# Antibody variants against the Laroyevirus head-to-tail stopper

The target is the head-to-tail stopper protein of Laroyevirus.

Target sequence: MIRVDFDVISSMVGPDIPPQRLPHAPRVGDEIELAASGDVFTVKTVTWMLPETIHDEAWVMVRLI

Starting antibody Fv, with heavy (H:) and light (L:) chains each numbered sequentially: VH: QVQLQESGPGLVKPSETLSLTCTVSGGSLNGGSSKSTWIRQSPGKGLEWIGHIFRSGLTEYNPSLKSRLTISIDTSKTQFSLKLSSVTAADTAIYYCVRKNTEELVYIWGQGTMVTVSS VL: DIQMTQSPSSLSASVGDRVTITCQASQDIDNHLNWYQQKPGKAPKLLIYDASKLLTGVPSRFSGSGSGTDFTFTISSLQPEDIATYFCQHLDDTSWAFGGGTKVEIK

This is the structural model for those sequences.
């Protein structure tokens, strides 16, 4: 499982998505659907955040449109 | 229910550091995707995005301000802050803090605070 | 960076007039353009998002249209309480870009 944080960058209105633990990082072009609202977003960028030490986990910032 | 309030000195001397705090009430800064944002407005440049900080501490800054700019967050105090060093008259503006969290569907703006840079 | 060119910078109209404000993006931004109203001494208030969607509680006389690079904001029948400055705004990958604003006054 990997920690994924989301940033919805295309709209001033809409949900703020809490961090998720996913089996894989999303890829650019993937669609993300929110079950509660049915909103669908497209992954624009995936940025890997590398920690300073090997003892900490890498995480991913995903930007959605 | 969620409210943002800017605070800090209204007058700053040239070459000094402008320092502002945004206090968030009725909400939390613990949303990992939430952005805490600074915007300013001046007669010369209108509305200008300064930068933002995520709960993670990740920052993104306006390139024109980046060399003088620090944005920080203190989630335990529900506060985030702005420091802009080496100010000039061009930094005279109304400064707004702006935020959307996991419980809000829209961005919430503070009332704004006027900062004048003058000797 | 994406620049937003807004016109006109100011206008004067009578109550009941149709008012039109335009905003041009320096490159294709699809429908990712928003419109704000700002009254003196107040923070900007979002009216329209995603080019044409009215925020809940915004009067229906306000509308937006366009996609790509050319966008239009319309007040179908100007009211006295609509005296304000209006801004277009685009949110790109990391930053916010604002138009220069349009000051709307009553004749």
């Amino acid at each position: 499982m990997i920690r994924v944080d989301f940033d919805v960058i295309s709209s001033m209105v809409g949900p703020d998505i809490p961090p998720q633990r996913l089996p894989h990082a999303p890829r650019v072009g993937d669609e993300i659907e929110l079950a509660a609202s049915g909103d669908v977003f497209t992954v624009k960028t995936v940025t890997w955040m590398l920690p300073e030490t090997i003892h900490d986990e890498a995480w991913v910032m995903v930007r959605l449109i | 229910q969620v409210q943002l309030q800017e605070s800090g000195p209204g007058l700053v001397k040239p070459s000094e550091t402008l320092s502002l705090t945004c206090t968030v009430s009725g909400g939390s800064l613990n949303g990992g995707s939430s952005k805490s944002t600074w915007i300013r407005q001046s007669p010369g440049k209108g509305l200008e995005w300064i930068g933002h900080i995520f709960r993670s501490g990740l920052t993104e800054y306006n390139p024109s301000l980046k060399s003088r700019l620090t944005i920080s967050i203190d989630t335990s105090k529900t506060q985030f802050s702005l420091k802009l060093s080496s100010v000039t008259a061009a930094d005279t503006a109304i400064y707004y803090c702006v935020r959307k969290n996991t419980e809000e569907l829209v961005y919430i703006w503070g009332q704004g605070t006027m900062v004048t840079v003058s000797s | 960076d994406i620049q937003m060119t807004q016109s006109p910078s100011s206008l004067s109209a009578s109550v009941g007039d149709r008012v039109t404000i335009t905003c041009q993006a320096s490159q294709d931004i699809d429908n990712h353009l928003n419109w704000y109203q700002q009254k003196p001494g107040k923070a900007p208030k979002l009216l329209i998002y995603d080019a044409s969607k009215l925020l809940t509680g915004v009067p229906s006389r306000f509308s937006g249209s366009g996609s790509g690079t050319d966008f239009t904001f319309t007040i179908s029948s100007l009211q006295p309480e609509d005296i304000a400055t209006y801004f277009c705004q685009h949110l790109d990958d990391t930053s916010w870009a604002f138009g220069g604003g349009t000051k709307v006054e009553i004749k």

All structures and binding changes described here are computational predictions, not laboratory measurements.

## L:Leu55Trp

L:Leu55Trp is predicted to leave binding about the same. The leucine, in CDR-L2, only grazes the target's Val13 (target residues carry no prefix), whereas tryptophan rests against it. The extra nonpolar contact brings no evident benefit, and the starting design remains the incumbent, the best design so far.

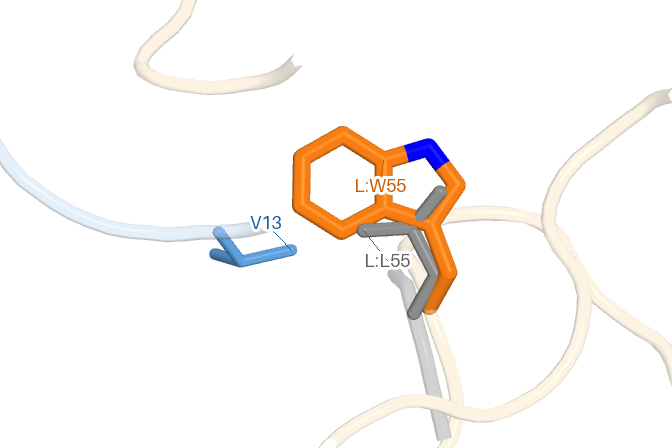
L:Leu55Trp beside target Val13, with the old side chain gray, the new one orange and target residues blue. Dashes in these pictures mark polar contacts in a single prediction; the text follows the consensus of the predictions, so the two can differ.

## H:Ser34Arg/H:Lys100Glu/L:Trp96Val

H:Ser34Arg/H:Lys100Glu/L:Trp96Val scores below the incumbent and is dropped. Originally, H:Ser34 hydrogen-bonds to Asp16, H:Lys100 hydrogen-bonds to the Gly14 backbone, and L:Trp96 lies against Met12. The variant cannot be placed reliably, so its contacts are unknown. Glutamate cannot donate lysine's hydrogen bond, and valine offers methionine far less surface than tryptophan; either could contribute.

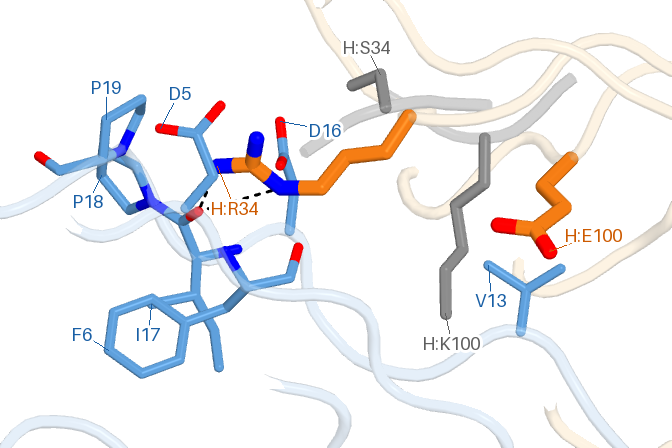
H:Ser34Arg and H:Lys100Glu, with target Asp5, Phe6, Val13 and Asp16 through Pro19.

## H:Phe54Leu/L:His32Tyr/L:Asp50Leu

Predicted affinity is lower for H:Phe54Leu/L:His32Tyr/L:Asp50Leu, which is set aside. In the incumbent, H:Phe54 covers Asp7 and Met61, L:His32 hydrogen-bonds to the Ser10 backbone, and L:Asp50 hydrogen-bonds to Ser11. No dependable model of the new complex emerges. Losing an aromatic face and disturbing the partners of both serines are plausible costs, but they cannot be separated.

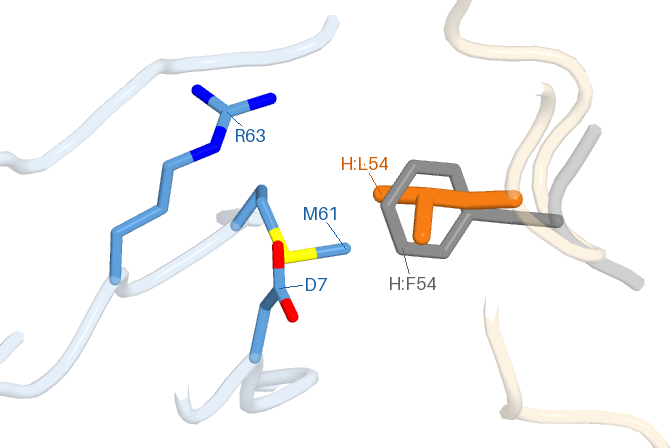
H:Phe54Leu, with target Asp7, Met61 and Arg63.

## H:Glu60Gln/L:Asp50Leu/L:Trp96Ile

H:Glu60Gln/L:Asp50Leu/L:Trp96Ile underperforms in silico, leaving the incumbent unchanged. Its binding geometry is uncertain, but neutral glutamine cannot preserve the salt bridge from H:Glu60 to Arg63. Likewise, a leucine side chain cannot hydrogen-bond to Ser11, and isoleucine removes the ring beside Met12.

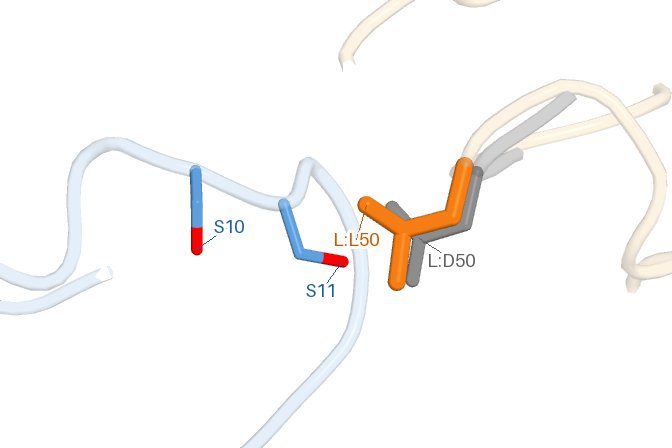
L:Asp50Leu overlaid on the earlier design's pose, with target Ser10 and Ser11.

## H:Ser33Asn

H:Ser33Asn is predicted to bind better and becomes the incumbent. This CDR-H1 serine hydrogen-bonds to Asp16 and the Phe6 backbone. Asparagine keeps the Phe6 bond, engages Asp16 through a backbone hydrogen bond and also reaches Asp5, although H:Thr102 loses contact with Asp16. The longer amide appears to extend the contact surface while remaining polar enough for this acidic patch.

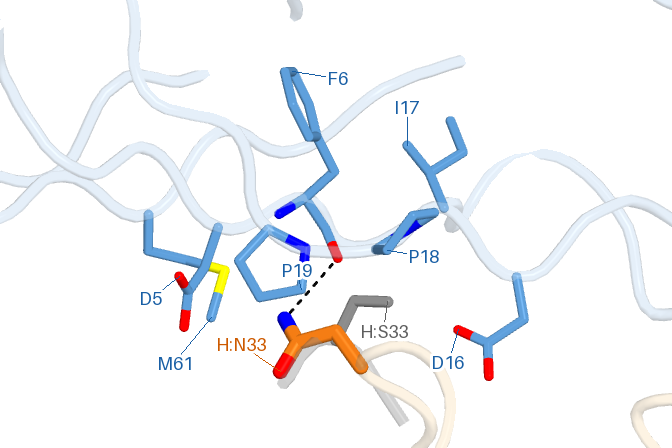
H:Ser33Asn, with target Asp5, Phe6, Asp16 through Pro19, and Met61.

## H:Glu104Thr/H:Leu105Glu/L:Thr94Lys

H:Glu104Thr/H:Leu105Glu/L:Thr94Lys is predicted to boost binding, and all three mutations are carried forward. The contacts do not explain why. Neither residue at H:104 touches the target steadily, and both at L:94 merely brush Arg63. Glutamate at H:105, like leucine, lies against Gly14 and Pro15 and forms a main-chain hydrogen bond with Gly14.

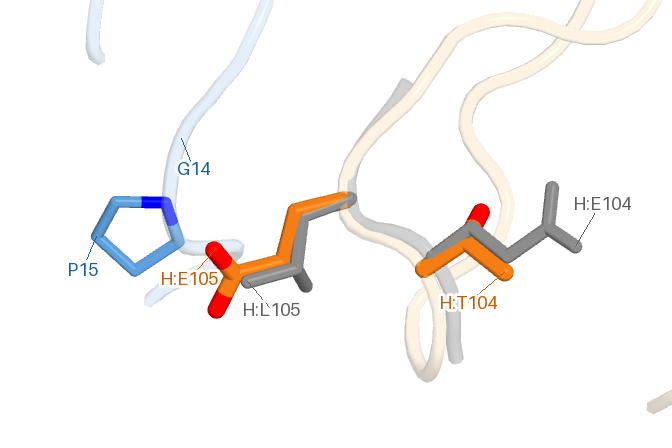
H:Leu105Glu and H:Glu104Thr, with target Gly14 and Pro15.

## H:Gly31Val/H:Thr102Ser/L:Asp92Gln

H:Gly31Val/H:Thr102Ser/L:Asp92Gln outperforms the incumbent in silico and replaces it. In CDR-H3, H:Ser102 makes a hydrogen bond to Asp16 that threonine did not, perhaps because its unbranched side chain orients more freely. H:31 stays marginal to Asp16, while L:92 gains a faint contact with Ile9. The new bond may help, though it is not tested alone, and the gain comes despite H:Glu60 now lying near the like-charged Asp7.

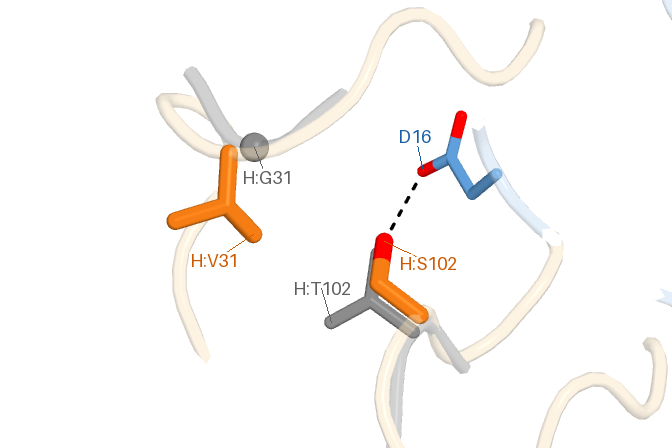
H:Thr102Ser and H:Gly31Val, with target Asp16.

## H:Lys35Val/H:Ser56Asp/H:Val106Glu

H:Lys35Val/H:Ser56Asp/H:Val106Glu scores far below the incumbent and is discarded. The model finds no reliable arrangement, but each mutation suggests a mismatch. Valine cannot supply the salt bridge from H:Lys35 to Asp7. H:Ser56 skims Arg3, Asp5 and Trp59, where an aspartate might be repelled by Asp5. Glutamate puts a charge where H:Val106 meets the hydrophobic Val13.

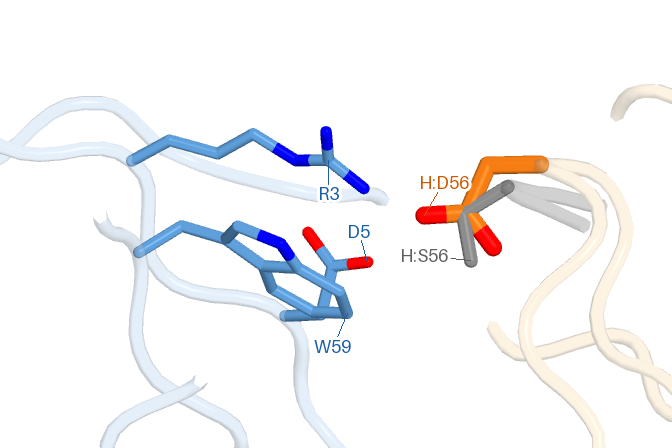
H:Ser56Asp overlaid on the earlier design's pose, with target Arg3, Asp5 and Trp59.

## H:Glu105Leu/H:Val106Ile/L:Lys94Thr

H:Glu105Leu/H:Val106Ile/L:Lys94Thr is predicted to diminish binding, so the incumbent stays. H:105 loses its main-chain bond to Gly14, and isoleucine at H:106 only skirts Met12 and Val13, where valine sat against Val13. The H:Ser102 bond to Asp16 and the L:Asp93 contact with Ile9 also disappear. Leucine supported the Gly14 bond earlier, so the bulkier isoleucine may be displacing CDR-H3. Removing the like-charge pairing of L:Lys94 with Arg63 does not compensate.

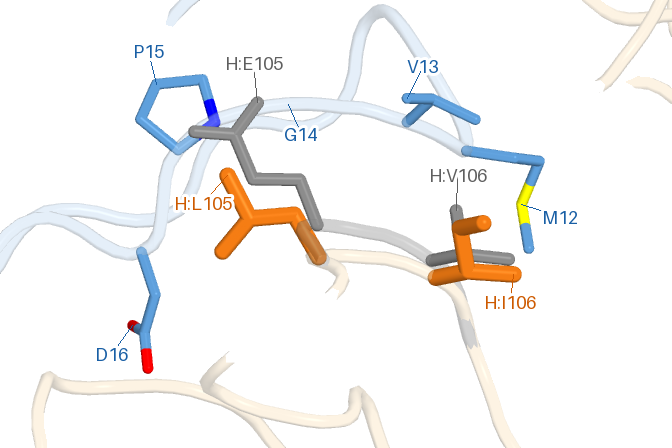
H:Glu105Leu and H:Val106Ile, with target Met12 through Asp16.

## H:Ser34Asn/H:Ser102Val/L:Asp93Lys

H:Ser34Asn/H:Ser102Val/L:Asp93Lys is predicted to bind worse and is not kept. Both serines hydrogen-bond to Asp16; after mutation, only the backbone bond at H:34 survives. L:Asp93 touches Ile9, forms a salt bridge with Lys44 and makes a backbone hydrogen bond with Arg63, whereas lysine hardly engages the target. These polar losses probably outweigh the relief of like-charge pairings elsewhere and a new contact between H:Asn33 and Pro19.

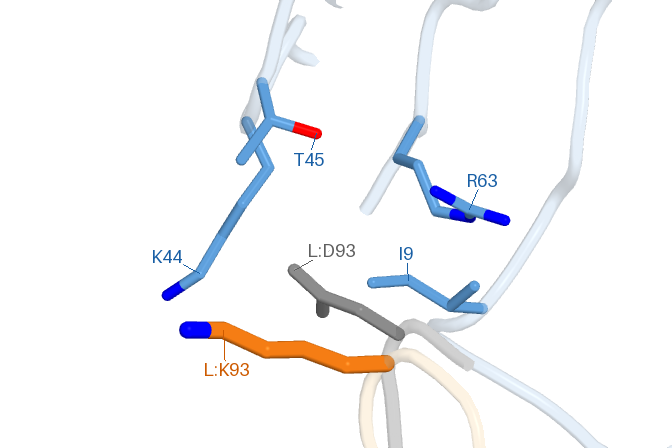
L:Asp93Lys, with target Ile9, Lys44, Thr45 and Arg63.

## H:Asn33Ser/H:Ser56Gly/L:Tyr49Leu

With H:Asn33Ser/H:Ser56Gly/L:Tyr49Leu, predicted affinity is much lower, and the incumbent holds. Serine at H:33 gives up Asp5 but gains hydrogen bonds to Ile17, while H:56 remains peripheral. Leucine at framework position L:49 touches Met12 as well as tyrosine's partner, Val13. Nearby, L:Gln89 picks up Met12 as L:Asn34 loses it, and L:Asp50 loses its bond to Ser11. Reversing the favorable H:33 mutation and unsettling these light-chain contacts may both matter.

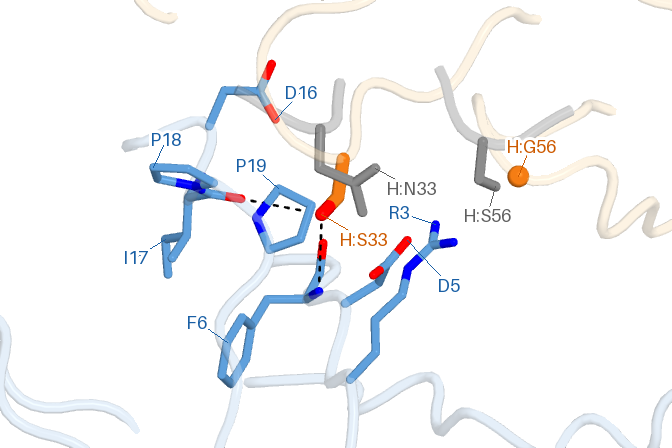
H:Asn33Ser and H:Ser56Gly, with target Arg3, Asp5, Phe6 and Asp16 through Pro19.

## L:Asn34Phe/L:Leu55Thr/L:Ser95Gly

L:Asn34Phe/L:Leu55Thr/L:Ser95Gly scores above the incumbent and takes its place. In CDR-L1, asparagine touches Met12, while phenylalanine spans Ser11 and Met12. L:55 gives up its slight contact with Val13, and L:95 makes no steady contact before or after. Elsewhere, H:Arg55 reaches Pro19, L:His32 reaches Ile65 and L:Gln89 reaches Met12. Aromatic rings pair well with methionine, making phenylalanine a plausible, though not isolated, source of the gain.

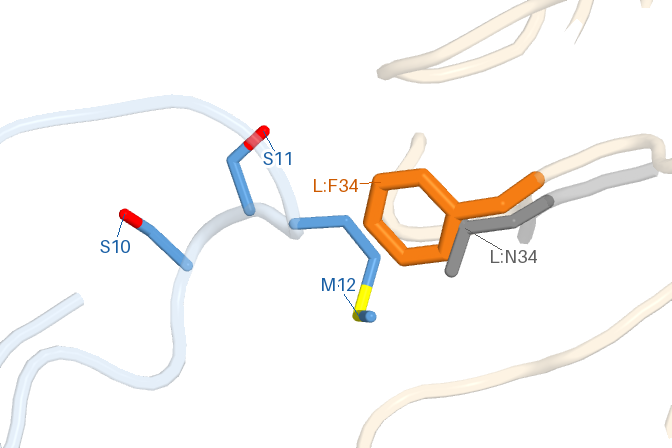
L:Asn34Phe, with target Ser10, Ser11 and Met12.

## L:Phe34Trp

L:Phe34Trp underperforms in silico, and phenylalanine is retained. Tryptophan keeps the contacts with Ser11 and Met12 and adds Ser10, so lost contact is not the explanation. The larger ring may crowd the site.

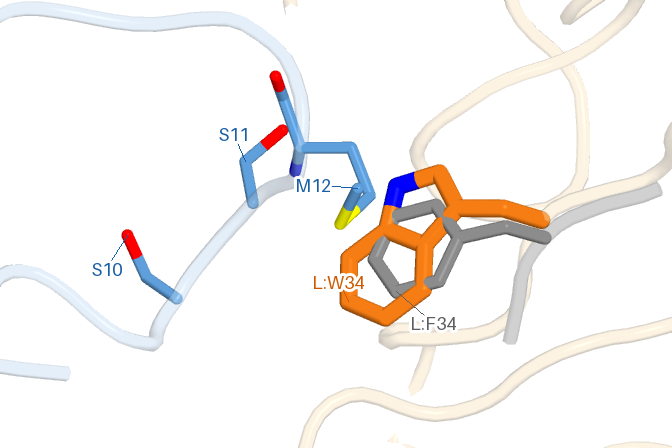
L:Phe34Trp, with target Ser10, Ser11 and Met12.

## H:Glu105Leu/H:Tyr107Val/L:Phe34Arg

H:Glu105Leu/H:Tyr107Val/L:Phe34Arg is predicted to bind far worse and is rejected. H:105 loses its Gly14 bond, and arginine at L:34 makes only glancing contact with Ser11 and Met12. Valine at H:107 still touches Met12, now joined by H:Val106 and L:Leu46. More distantly, CDR-H1 loses its backbone bonds with Asp16, and H:Lys35 no longer lies against Asp7. Removing two rings around Met12 while introducing a charge may shift the whole interface.

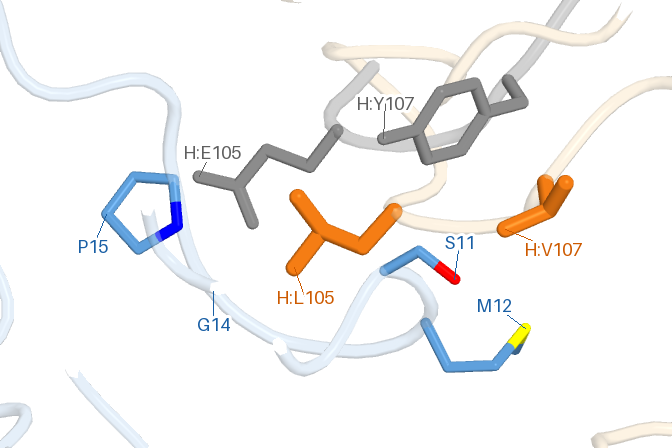
H:Glu105Leu and H:Tyr107Val, with target Ser11, Met12, Gly14 and Pro15.

## L:Phe34Leu

L:Phe34Leu is predicted to diminish binding sharply, so the incumbent stands. Leucine keeps Met12 but misses Ser11. Although H:Asn33 gains contact with Asp5, H:Val106 loses Val13, L:His32 loses Ile65 and L:Asp93 loses Ile9. Taken with the tryptophan result, this suggests that the site depends on phenylalanine's size and flat shape, beyond hydrophobicity alone.

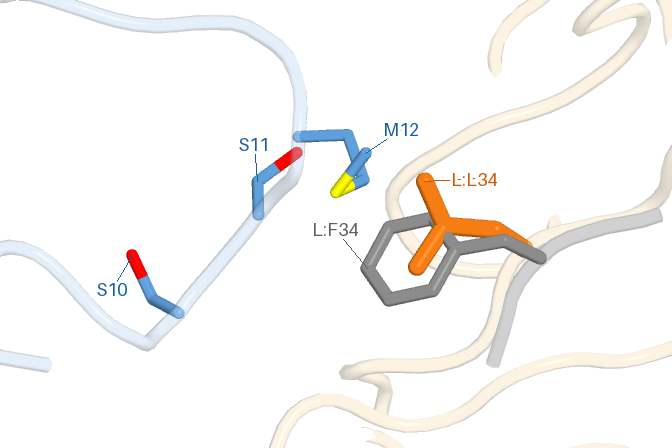
L:Phe34Leu, with target Ser10, Ser11 and Met12.

## What the predictions favor

The best design overall combines H:Gly31Val/H:Ser33Asn/H:Thr102Ser/H:Glu104Thr/H:Leu105Glu with L:Asn34Phe/L:Leu55Thr/L:Asp92Gln/L:Thr94Lys/L:Ser95Gly. It is predicted to bind far better than the starting antibody, with a confidently modelled interface.

Final sequence: VH: QVQLQESGPGLVKPSETLSLTCTVSGGSLNVGNSKSTWIRQSPGKGLEWIGHIFRSGLTEYNPSLKSRLTISIDTSKTQFSLKLSSVTAADTAIYYCVRKNSETEVYIWGQGTMVTVSS VL: DIQMTQSPSSLSASVGDRVTITCQASQDIDNHLFWYQQKPGKAPKLLIYDASKLTTGVPSRFSGSGSGTDFTFTISSLQPEDIATYFCQHLQDKGWAFGGGTKVEIK

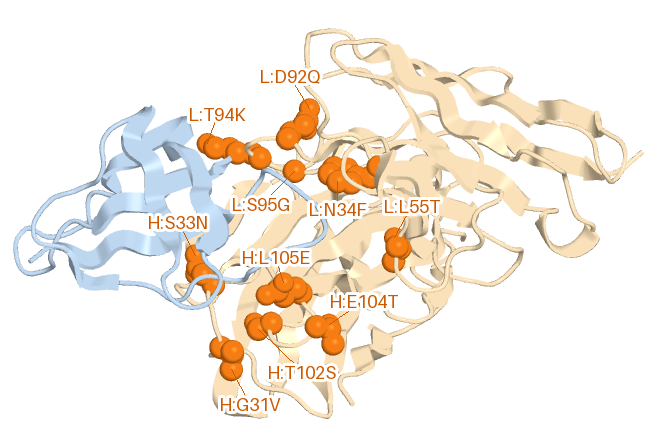
The final complex, with the target pale blue, the antibody pale orange and side chains that differ from the start as orange spheres.

The target loop from Ile9 to Pro19 carries much of the interface. The predictions favor aromatic side chains around Met12, at L:34, L:96 and H:107, with H:Val106 and L:Tyr49 against Val13. The loop's polar groups call for hydrogen-bonding partners: L:His32 for Ser10, L:Asp50 for Ser11, H:Lys100 and the H:105 backbone for Gly14, and small polar residues at H:33, H:34 and H:102 for Asp16.

On the adjoining strands, the predictions favor complementary charges: H:Lys35 opposite Asp7, H:Glu60 opposite Arg63 and L:Asp93 opposite Lys44. H:Phe54 and H:Leu58 supply nonpolar cover for Met61, Met49 and Trp59.

Single mutations support asparagine over serine at H:33, and phenylalanine over tryptophan or leucine at L:34; the other preferences rest on contacts and combined mutations. The predictions argue against breaking the salt bridges, shrinking the rings around Met12, placing charges against Met12 or Val13, or adding bulk merely to gain contact.